The target is insulin-like growth factor-binding protein 7 from Percomorphaceae, possibly a single domain of it.

Target sequence: LNSVCLPPAPVIVTPPGQVYNVSGSQVYLSCEAVGVPTPVLTWRKVLGGKRKAALLPGDRDNLAIQTRGGPEKHQVTGWVLISPLTEEEDGSYECHAFNSKGEASAIGEIHLVESIDEIKTGLKEDEL

Starting minibinder sequence: DLERLKLKIYNAFREAGWKRLDIRFEEEGNRFVVKSKRDDDDDSEDEMMFRASQVERHIEIFRRFQ

In silico complex, binder last:
């Protein structure tokens, strides 16, 4: 069935996932929500070991926020775009969708790693 | 100056096909907000928001993620 009932309260239909990469790379998180009326989508970075979060883009020179939607689309997609990735971007990110009927959120993660080949769960090896 | 930066932003976003651009500088937060509305339809809206420092770096981010 391709017939979709769009809910009044927001629903996150594509939550952000987990992204792994090295310092200096380009990464993004994405999040997609539906709702009637079209939700407003915002991003926050979860801070420290406390339950605090900072609204993005904040004051970072390597980060931008992009959204695509519209008032009659009943769907909004948001992105956190980062280039280059540094230790400051490592951590958890909250995608938050809000309208007059409710709200929803989901957590994504960016993991800074030392080398991609050290996560050889797929056993791929780069040629020298 | 602000008007030269807006022109750089305008040209980059137009080259990527964003039309009917509204480029605002928000003093609170020191950031640019670039909005685009498609054609004669208010349904489709694109927006990008980034800190106003290092505008050329943010234009590069935009180009890489198009």
């Amino acid at each position: 069935l391709n017939s979709v009932c769009l809910p009044p309260a927001p629903v996150i239909v594509t939550p952000p996932g987990q992204v792994y990469n090295v310092s200096g790379s380009q990464v993004y998180l994405s999040c997609e929500a539906v709702g009637v009326p079209t939700p407003v989508l915002t991003w926050r970075k979860v801070l420290g070991g406390k339950r605090k979060a900072a609204l993005l883009p904040g004051d970072r020179d390597n980060l931008a926020i992009q959204t695509r939607g519209g008032p009659e689309k009943h769907q909004v997609t948001g992105w956190v775009l980062i280039s280059p990735l540094t230790e400051e971007e490592d951590g958890s990110y909250e995608c938050h969708a809000f309208n007059s009927k409710g709200e929803a959120s989901a957590i994504g993660e960016i993991h800074l790693v030392e080398s991609i080949d050290e996560i050889k769960t797929g056993l791929k090896e780069d040629e020298l | 100056d602000l008007e030269r930066l807006k022109l750089k932003i305008y040209n980059a976003f137009r080259e990527a096909g964003w039309k009917r651009l509204d480029i605002r500088f928000e003093e609170e937060g020191n950031r640019f907000v670039v909005k685009s509305k498609r054609d004669d339809d208010d349904d489709s809206e694109d927006e990008m928001m980034f800190r106003a420092s290092q505008v050329e770096r943010h234009i590069e981010i935009f180009r890489r993620f198009q």

All structures and outcomes here are computed predictions rather than measurements, and real binding may differ.

## Design 1: R51F

The binder's R51, in its third strand, rests against target D59 and forms a salt bridge with target D61. With R51F, the design outperforms the starting sequence in silico and becomes the parent, the sequence on which further substitutions are made.

F51 still meets D59. The salt bridge disappears, as does a hydrogen bond from binder S53 to D61, but binder H58 gains one to the backbone of target R60, and binder F65 reaches target I82. The aromatic ring may let the binder settle more comfortably against this target loop.

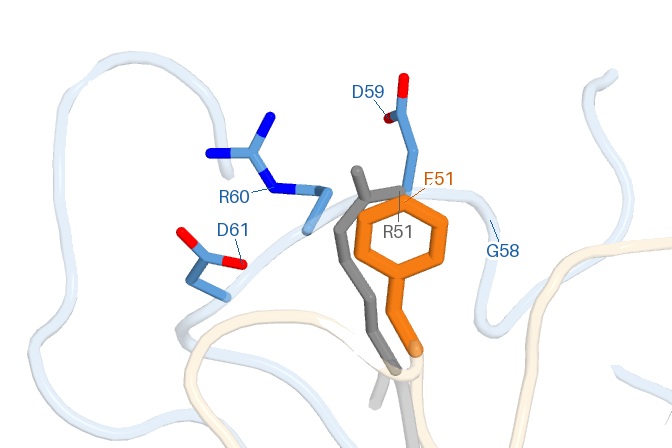
R51F near target G58, D59, R60 and D61, with the old side chain in gray, the new one in orange and target residues in blue. These views use one predicted model apiece and draw its polar contacts as dashes; a bond that most other predictions lack is treated as absent in the text.

## Design 2: E47R

E47, also in the binder's third strand, pairs backbone to backbone with target T67. Reversing its charge with E47R leaves predicted performance about level, and the parent stays. R47 makes the same backbone hydrogen bond, which probably explains why charge matters little here.

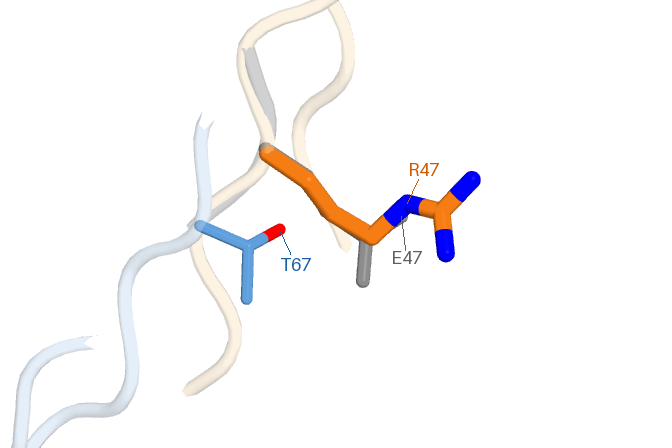
E47R beside target T67.

## Design 3: I61V

I61V shortens a side chain in the binder's second helix that lies against target N62, L63 and L81. The design underperforms in silico, so I61 is kept. Of those partners, valine holds only L81, and although binder F62 picks up contacts, binder F65 loses target Q26 and V27. Isoleucine's extra carbon seems to help seat the helix.

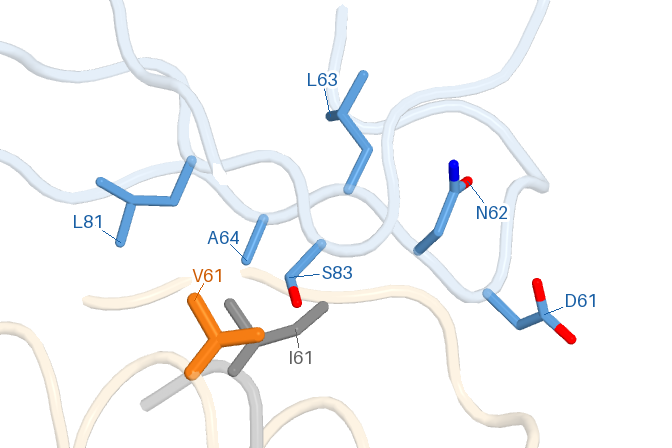
I61V among target N62, L63, A64 and L81.

## Design 4: M49F and R57Y

M49F replaces a third-strand residue that touches target P57 and pairs with the backbone of target I65. R57Y replaces a second-helix residue that only grazes target D61, N62 and P84. Together they underperform the parent by a wide margin in silico, and both are dropped.

The binder can no longer be placed reliably on the target. Either ring might crowd the interface, but their effects cannot be separated.

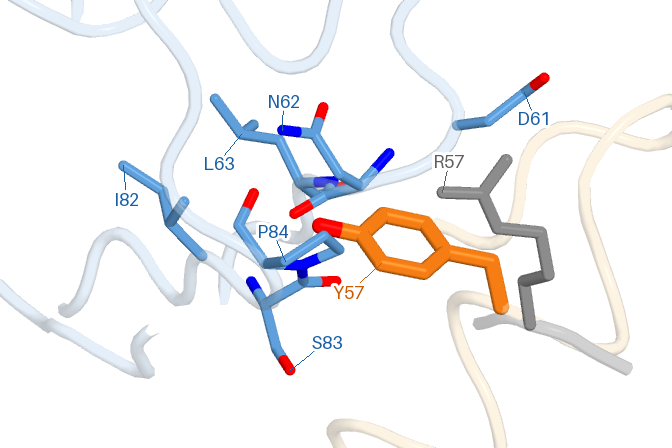
R57Y, overlaid on the parent's pose, near target D61, N62, S83 and P84.

## Design 5: D43R

Binder D43 sits in a loop, in marginal contact with target G69, G70, E72 and K73. D43R performs much like the parent in silico and is not adopted. Arginine lies against E72 and K73, where attraction to one may be offset by repulsion from the other.

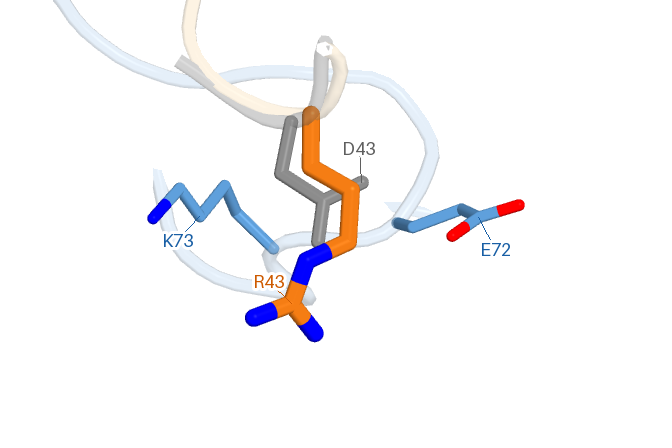
D43R beside target E72 and K73.

## Design 6: R64K

R64K exchanges one positive residue for another in the binder's second helix, where arginine leans on target Q26. The computed result is essentially a tie, leaving the parent in place. Lysine keeps the Q26 contact and adds a hydrogen bond to target S83, which apparently brings little by itself.

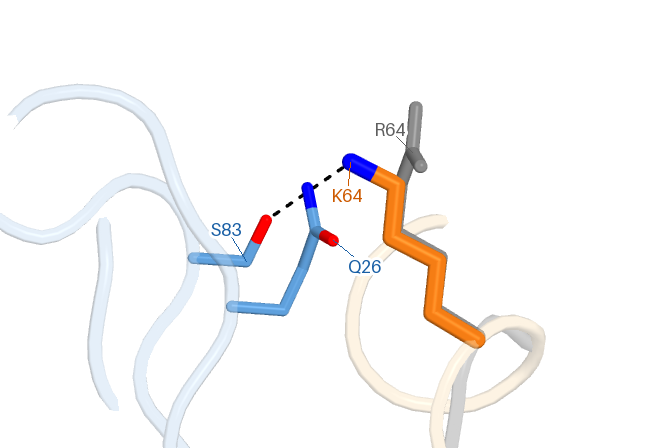
R64K near target Q26 and S83.

## Design 7: F65V

Near the end of the same helix, binder F65 spreads across target Q26, V27, Y28, L81 and I82. F65V underperforms severely in silico and is discarded.

Valine reaches only L81. Binder I61 also loses target L63, and a hydrogen bond between the binder's Q66 and the target's Q66 disappears. A small branched side chain probably cannot cover the surface that the ring spans.

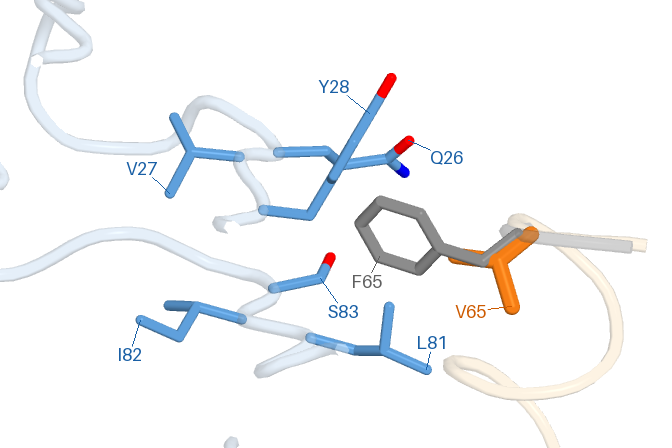
F65V against target Q26, V27, Y28, L81 and I82.

## Design 8: S44V and R64E

S44V changes a binder loop residue that skims target G69 and K73, while R64E reverses the charge of the helix residue resting on target Q26. This pair outperforms the parent in silico, and both substitutions are carried forward.

V44 now nestles against target R68 and K73, perhaps using the nonpolar stretches of their side chains. E64 hydrogen bonds to both Q26 and S83 of the target, while the bond between the two Q66 residues is lost. Either substitution could supply the gain, and this design cannot distinguish them.

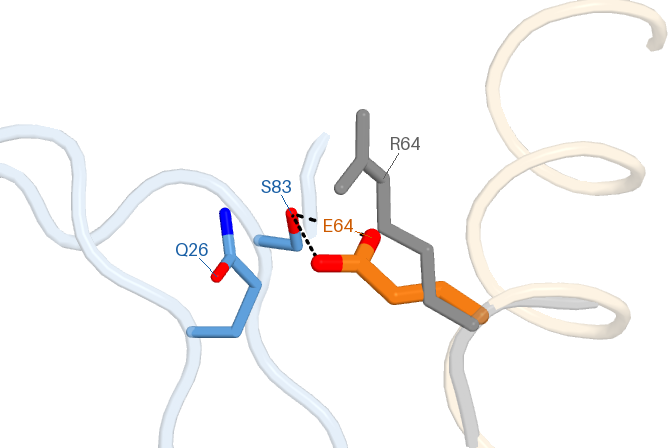
R64E with target Q26 and S83.

## Design 9: E47D and R57H

In the new parent, binder E47 pairs with the backbone of target T67, and binder R57 hydrogen bonds to the backbone of target S83. Combining E47D with R57H gives a design that underperforms in silico, so neither is retained.

Both bonds survive, D47 adds another to T67, and binder S53 and H58 gain bonds to target D61, though binder I61 loses target L63. These contacts do not clearly explain the decline. Aspartate's low preference for strands is one possibility, but R57H may also contribute.

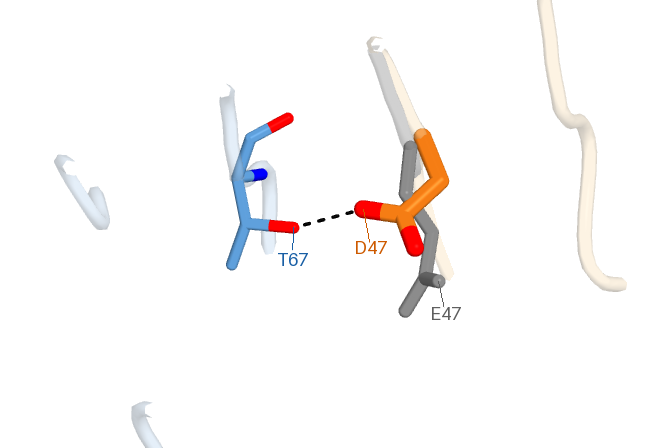
E47D next to target T67.

## Design 10: S36A

S36 lies in the binder's second strand and has no consistent contact with the target. Removing its hydroxyl with S36A yields a design that outperforms the parent in silico and takes its place.

A36 has no consistent target contact either, but the interface shifts. Binder D46 gains a hydrogen bond to target Q66, and binder M49 and F62 settle against target I65 and A64, respectively. Binder D43, E45 and M48 lose their respective contacts with target E72, G70 and A64. The benefit is presumably indirect, perhaps through the binder's own packing.

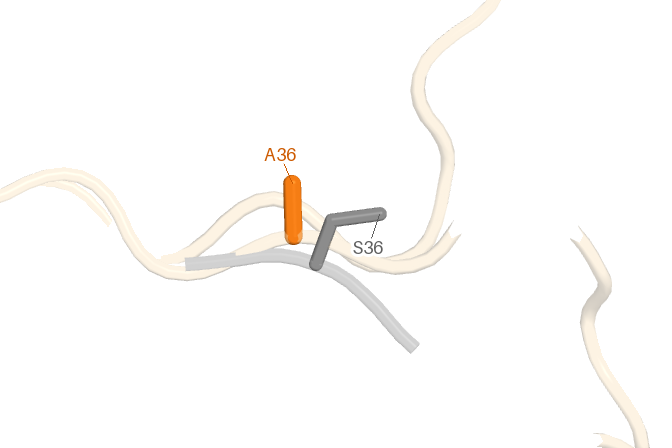
S36A, with no target residue close enough to be drawn.

## Design 11: E64K

Binder E64 hydrogen bonds to target Q26 and S83, and E64K returns a positive charge to this position. In silico, the design falls far below the parent, which keeps its glutamate.

Lysine still bonds to S83 but merely touches Q26. Elsewhere, binder R57 gains a salt bridge with target D61, and binder M49 loses its packing against target I65. Since lysine and arginine behave alike in design 6, the site seems to prefer a side chain that can accept hydrogen bonds from both Q26 and S83.

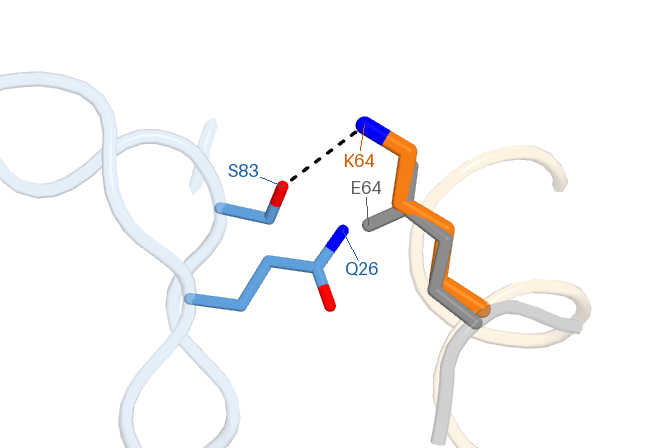
E64K facing target Q26 and S83.

## Design 12: M48K and S53D

M48K puts a charge on a third-strand residue lying against target Q66, and S53D puts one on a binder loop residue that just brushes target D61. The result heavily underperforms in silico and is set aside.

No dependable bound arrangement emerges. Lysine may disturb methionine's packing, or aspartate may repel D61, but neither can be singled out.

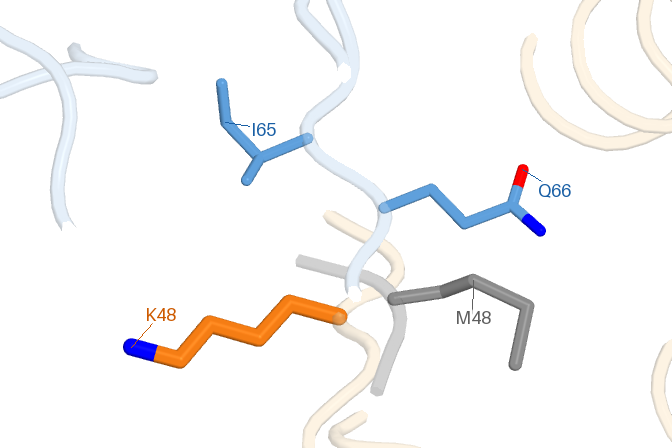
M48K near target I65 and Q66.

## Design 13: S53M

S53M alone alters the binder serine at the fringe of target D61. It underperforms the parent drastically in silico, so serine remains. With the binder's placement uncertain, there are no contacts to explain why. The loop may need a small, uncharged residue here, which would also fit design 12.

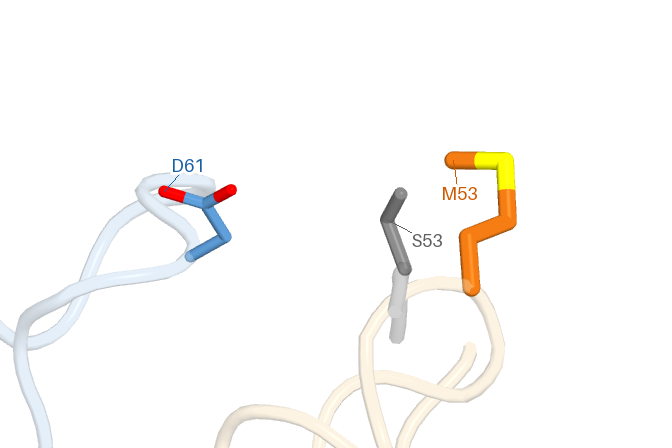
S53M beside target D61.

## Design 14: H58R

From the binder's second helix, H58 rests on target D61 and hydrogen bonds to the backbone of target R60. H58R substantially underperforms in silico and is rejected.

Arginine keeps both interactions and adds bonds to the backbone of target G58 and L63, while binder R38 comes close to the similarly charged target R68. That repulsion, or the strain of fitting a longer side chain, may outweigh the extra bonds.

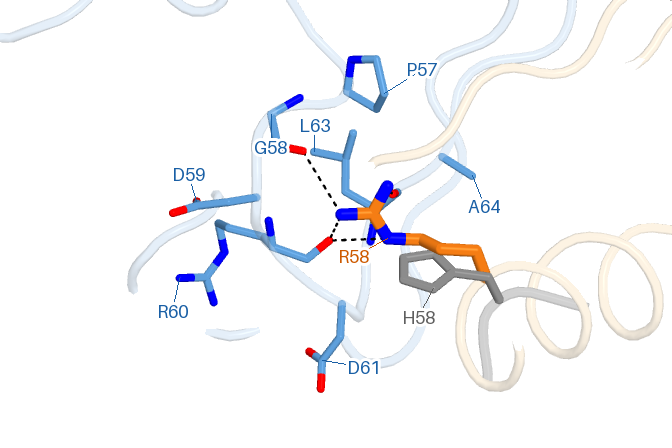
H58R among target G58, R60, D61 and L63.

## Design 15: M49T

Binder M49 fits against target P57 and I65 while pairing with the I65 backbone. With M49T, the design underperforms by a large margin in silico, and the parent stands.

The prediction settles on no trustworthy pose. Threonine generally suits strands, so the likelier problem is the loss of methionine's long, flexible, nonpolar side chain.

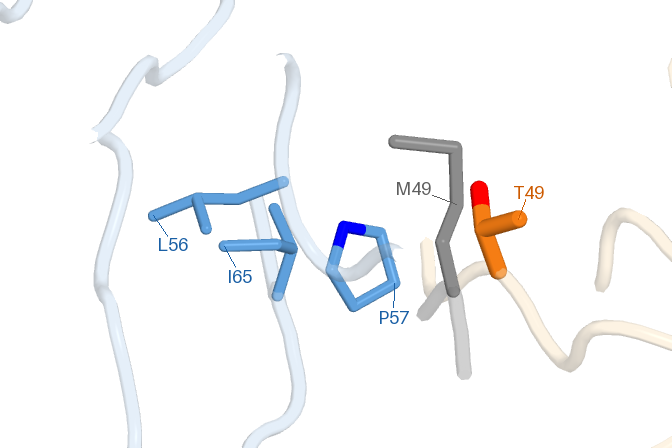
M49T near target L56, P57 and I65.

## Design 16: E64D

E64D shortens the binder's acidic side chain that bonds to target Q26 and S83. The design is on a par with the parent in silico, and E64 is retained. Aspartate preserves both hydrogen bonds and also presses against Q26, while binder I61 adds contact with target A64. The carboxylate appears to matter more than side-chain length.

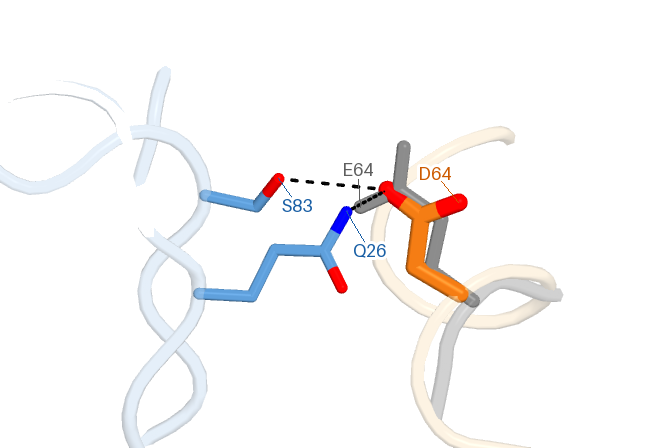
E64D alongside target Q26 and S83.

## Design 17: D46P

In the binder's third strand, D46 hydrogen bonds to target Q66 and lies against target R68, forming a salt bridge. D46P underperforms sharply in silico and goes no further.

The binder's position becomes unresolved. Proline removes the charge, lacks a backbone amide hydrogen and tends to distort strands, so it may disrupt both the side-chain interactions and the neighboring strand pairing.

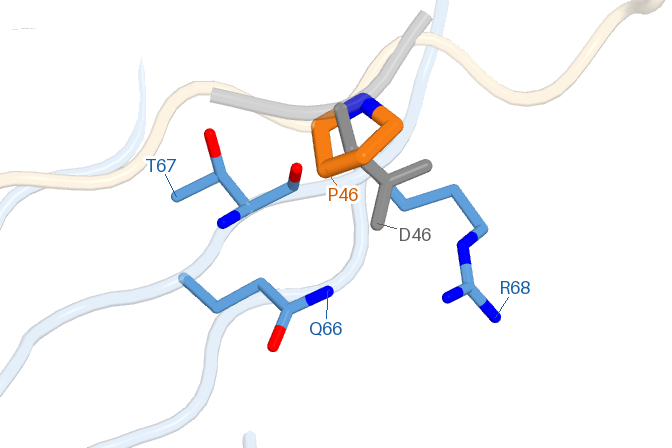
D46P, overlaid on the parent's pose, beside target Q66, T67 and R68.

## Design 18: E47V and F51Y

Both substitutions fall in the binder's third strand: E47V where the backbone pairs with target T67, and F51Y where the ring meets target D59. In silico, the combination greatly underperforms the parent, and neither is kept.

V47 maintains the pairing and Y51 touches target G58 as well as D59, while binder M49 loses its packing against target I65. These modest shifts do not account for so large a drop or identify the substitution responsible.

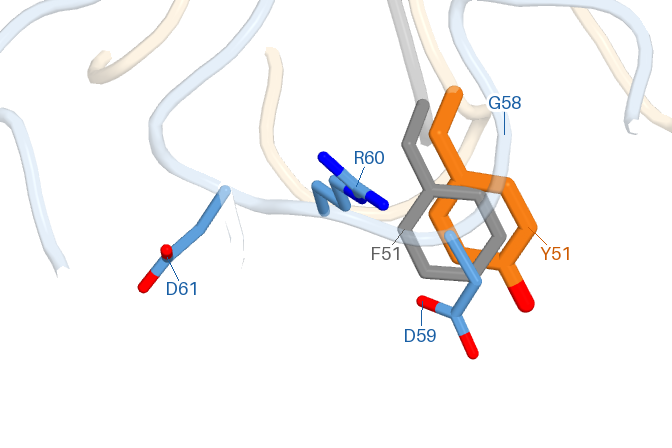
F51Y near target G58, D59, R60 and D61.

## Design 19: F65V

F65V is now made in a parent that has acquired S36A, S44V and R64E, where binder F65 still covers target Q26, V27, Y28, L81 and I82. It again underperforms severely in silico, and phenylalanine stays.

This time valine meets target Y28 and W79. Binder F51 gains contact with target R60, but binder H58 loses its bond to that residue and binder I61 leaves target N62 and L63. The helix seems to shift without the ring to anchor it.

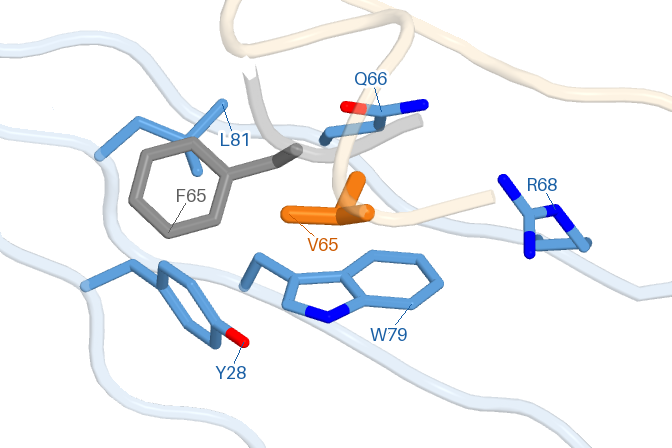
F65V, with the parent binder overlaid on the new pose, near target Y28, W79 and L81.

## The final design

The best overall is design 10, which carries S36A, S44V, R51F and R64E. It far outperforms the starting minibinder in silico, and its interface is predicted with confidence.

Final sequence: DLERLKLKIYNAFREAGWKRLDIRFEEEGNRFVVKAKRDDDDDVEDEMMFFASQVERHIEIFREFQ

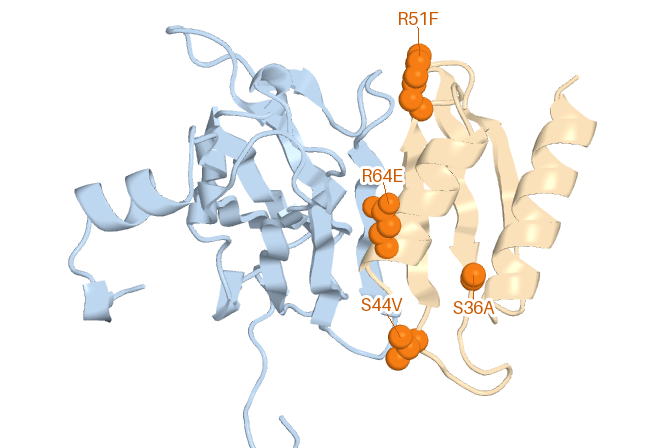
The final complex, with the target in pale blue, the binder in pale orange and the side chains that differ from the start as orange spheres.

## What this target wants from a binder

The predictions favor a binder strand whose positions 45, 47 and 49 pair with the backbone of target G69, T67 and I65. Along it, the preferred design has an acidic D46 facing target R68, a flexible, nonpolar M49 against target P57 and I65, and phenylalanine rather than arginine at 51, over target D59. Position 47 accepts glutamate or arginine. Alanine at binder position 36 appears to help indirectly, whereas the separate contribution of V44 is unknown.

On the binder's second helix, the predictions favor a compact H58 at target R60 and D61, the full reach of I61 across target N62, L63 and L81, and a broad aromatic F65 spanning target Y28, L81 and their neighbors. Position 64 does best with a carboxylate, from either glutamate or aspartate, linking target Q26 and S83.

The predictions disfavor shrinking binder residues 49, 61 or 65, and placing proline at 46, methionine at 53, arginine at 58 or lysine at 64. They appear to reward a well-seated strand and helix more than additional hydrogen bonds alone.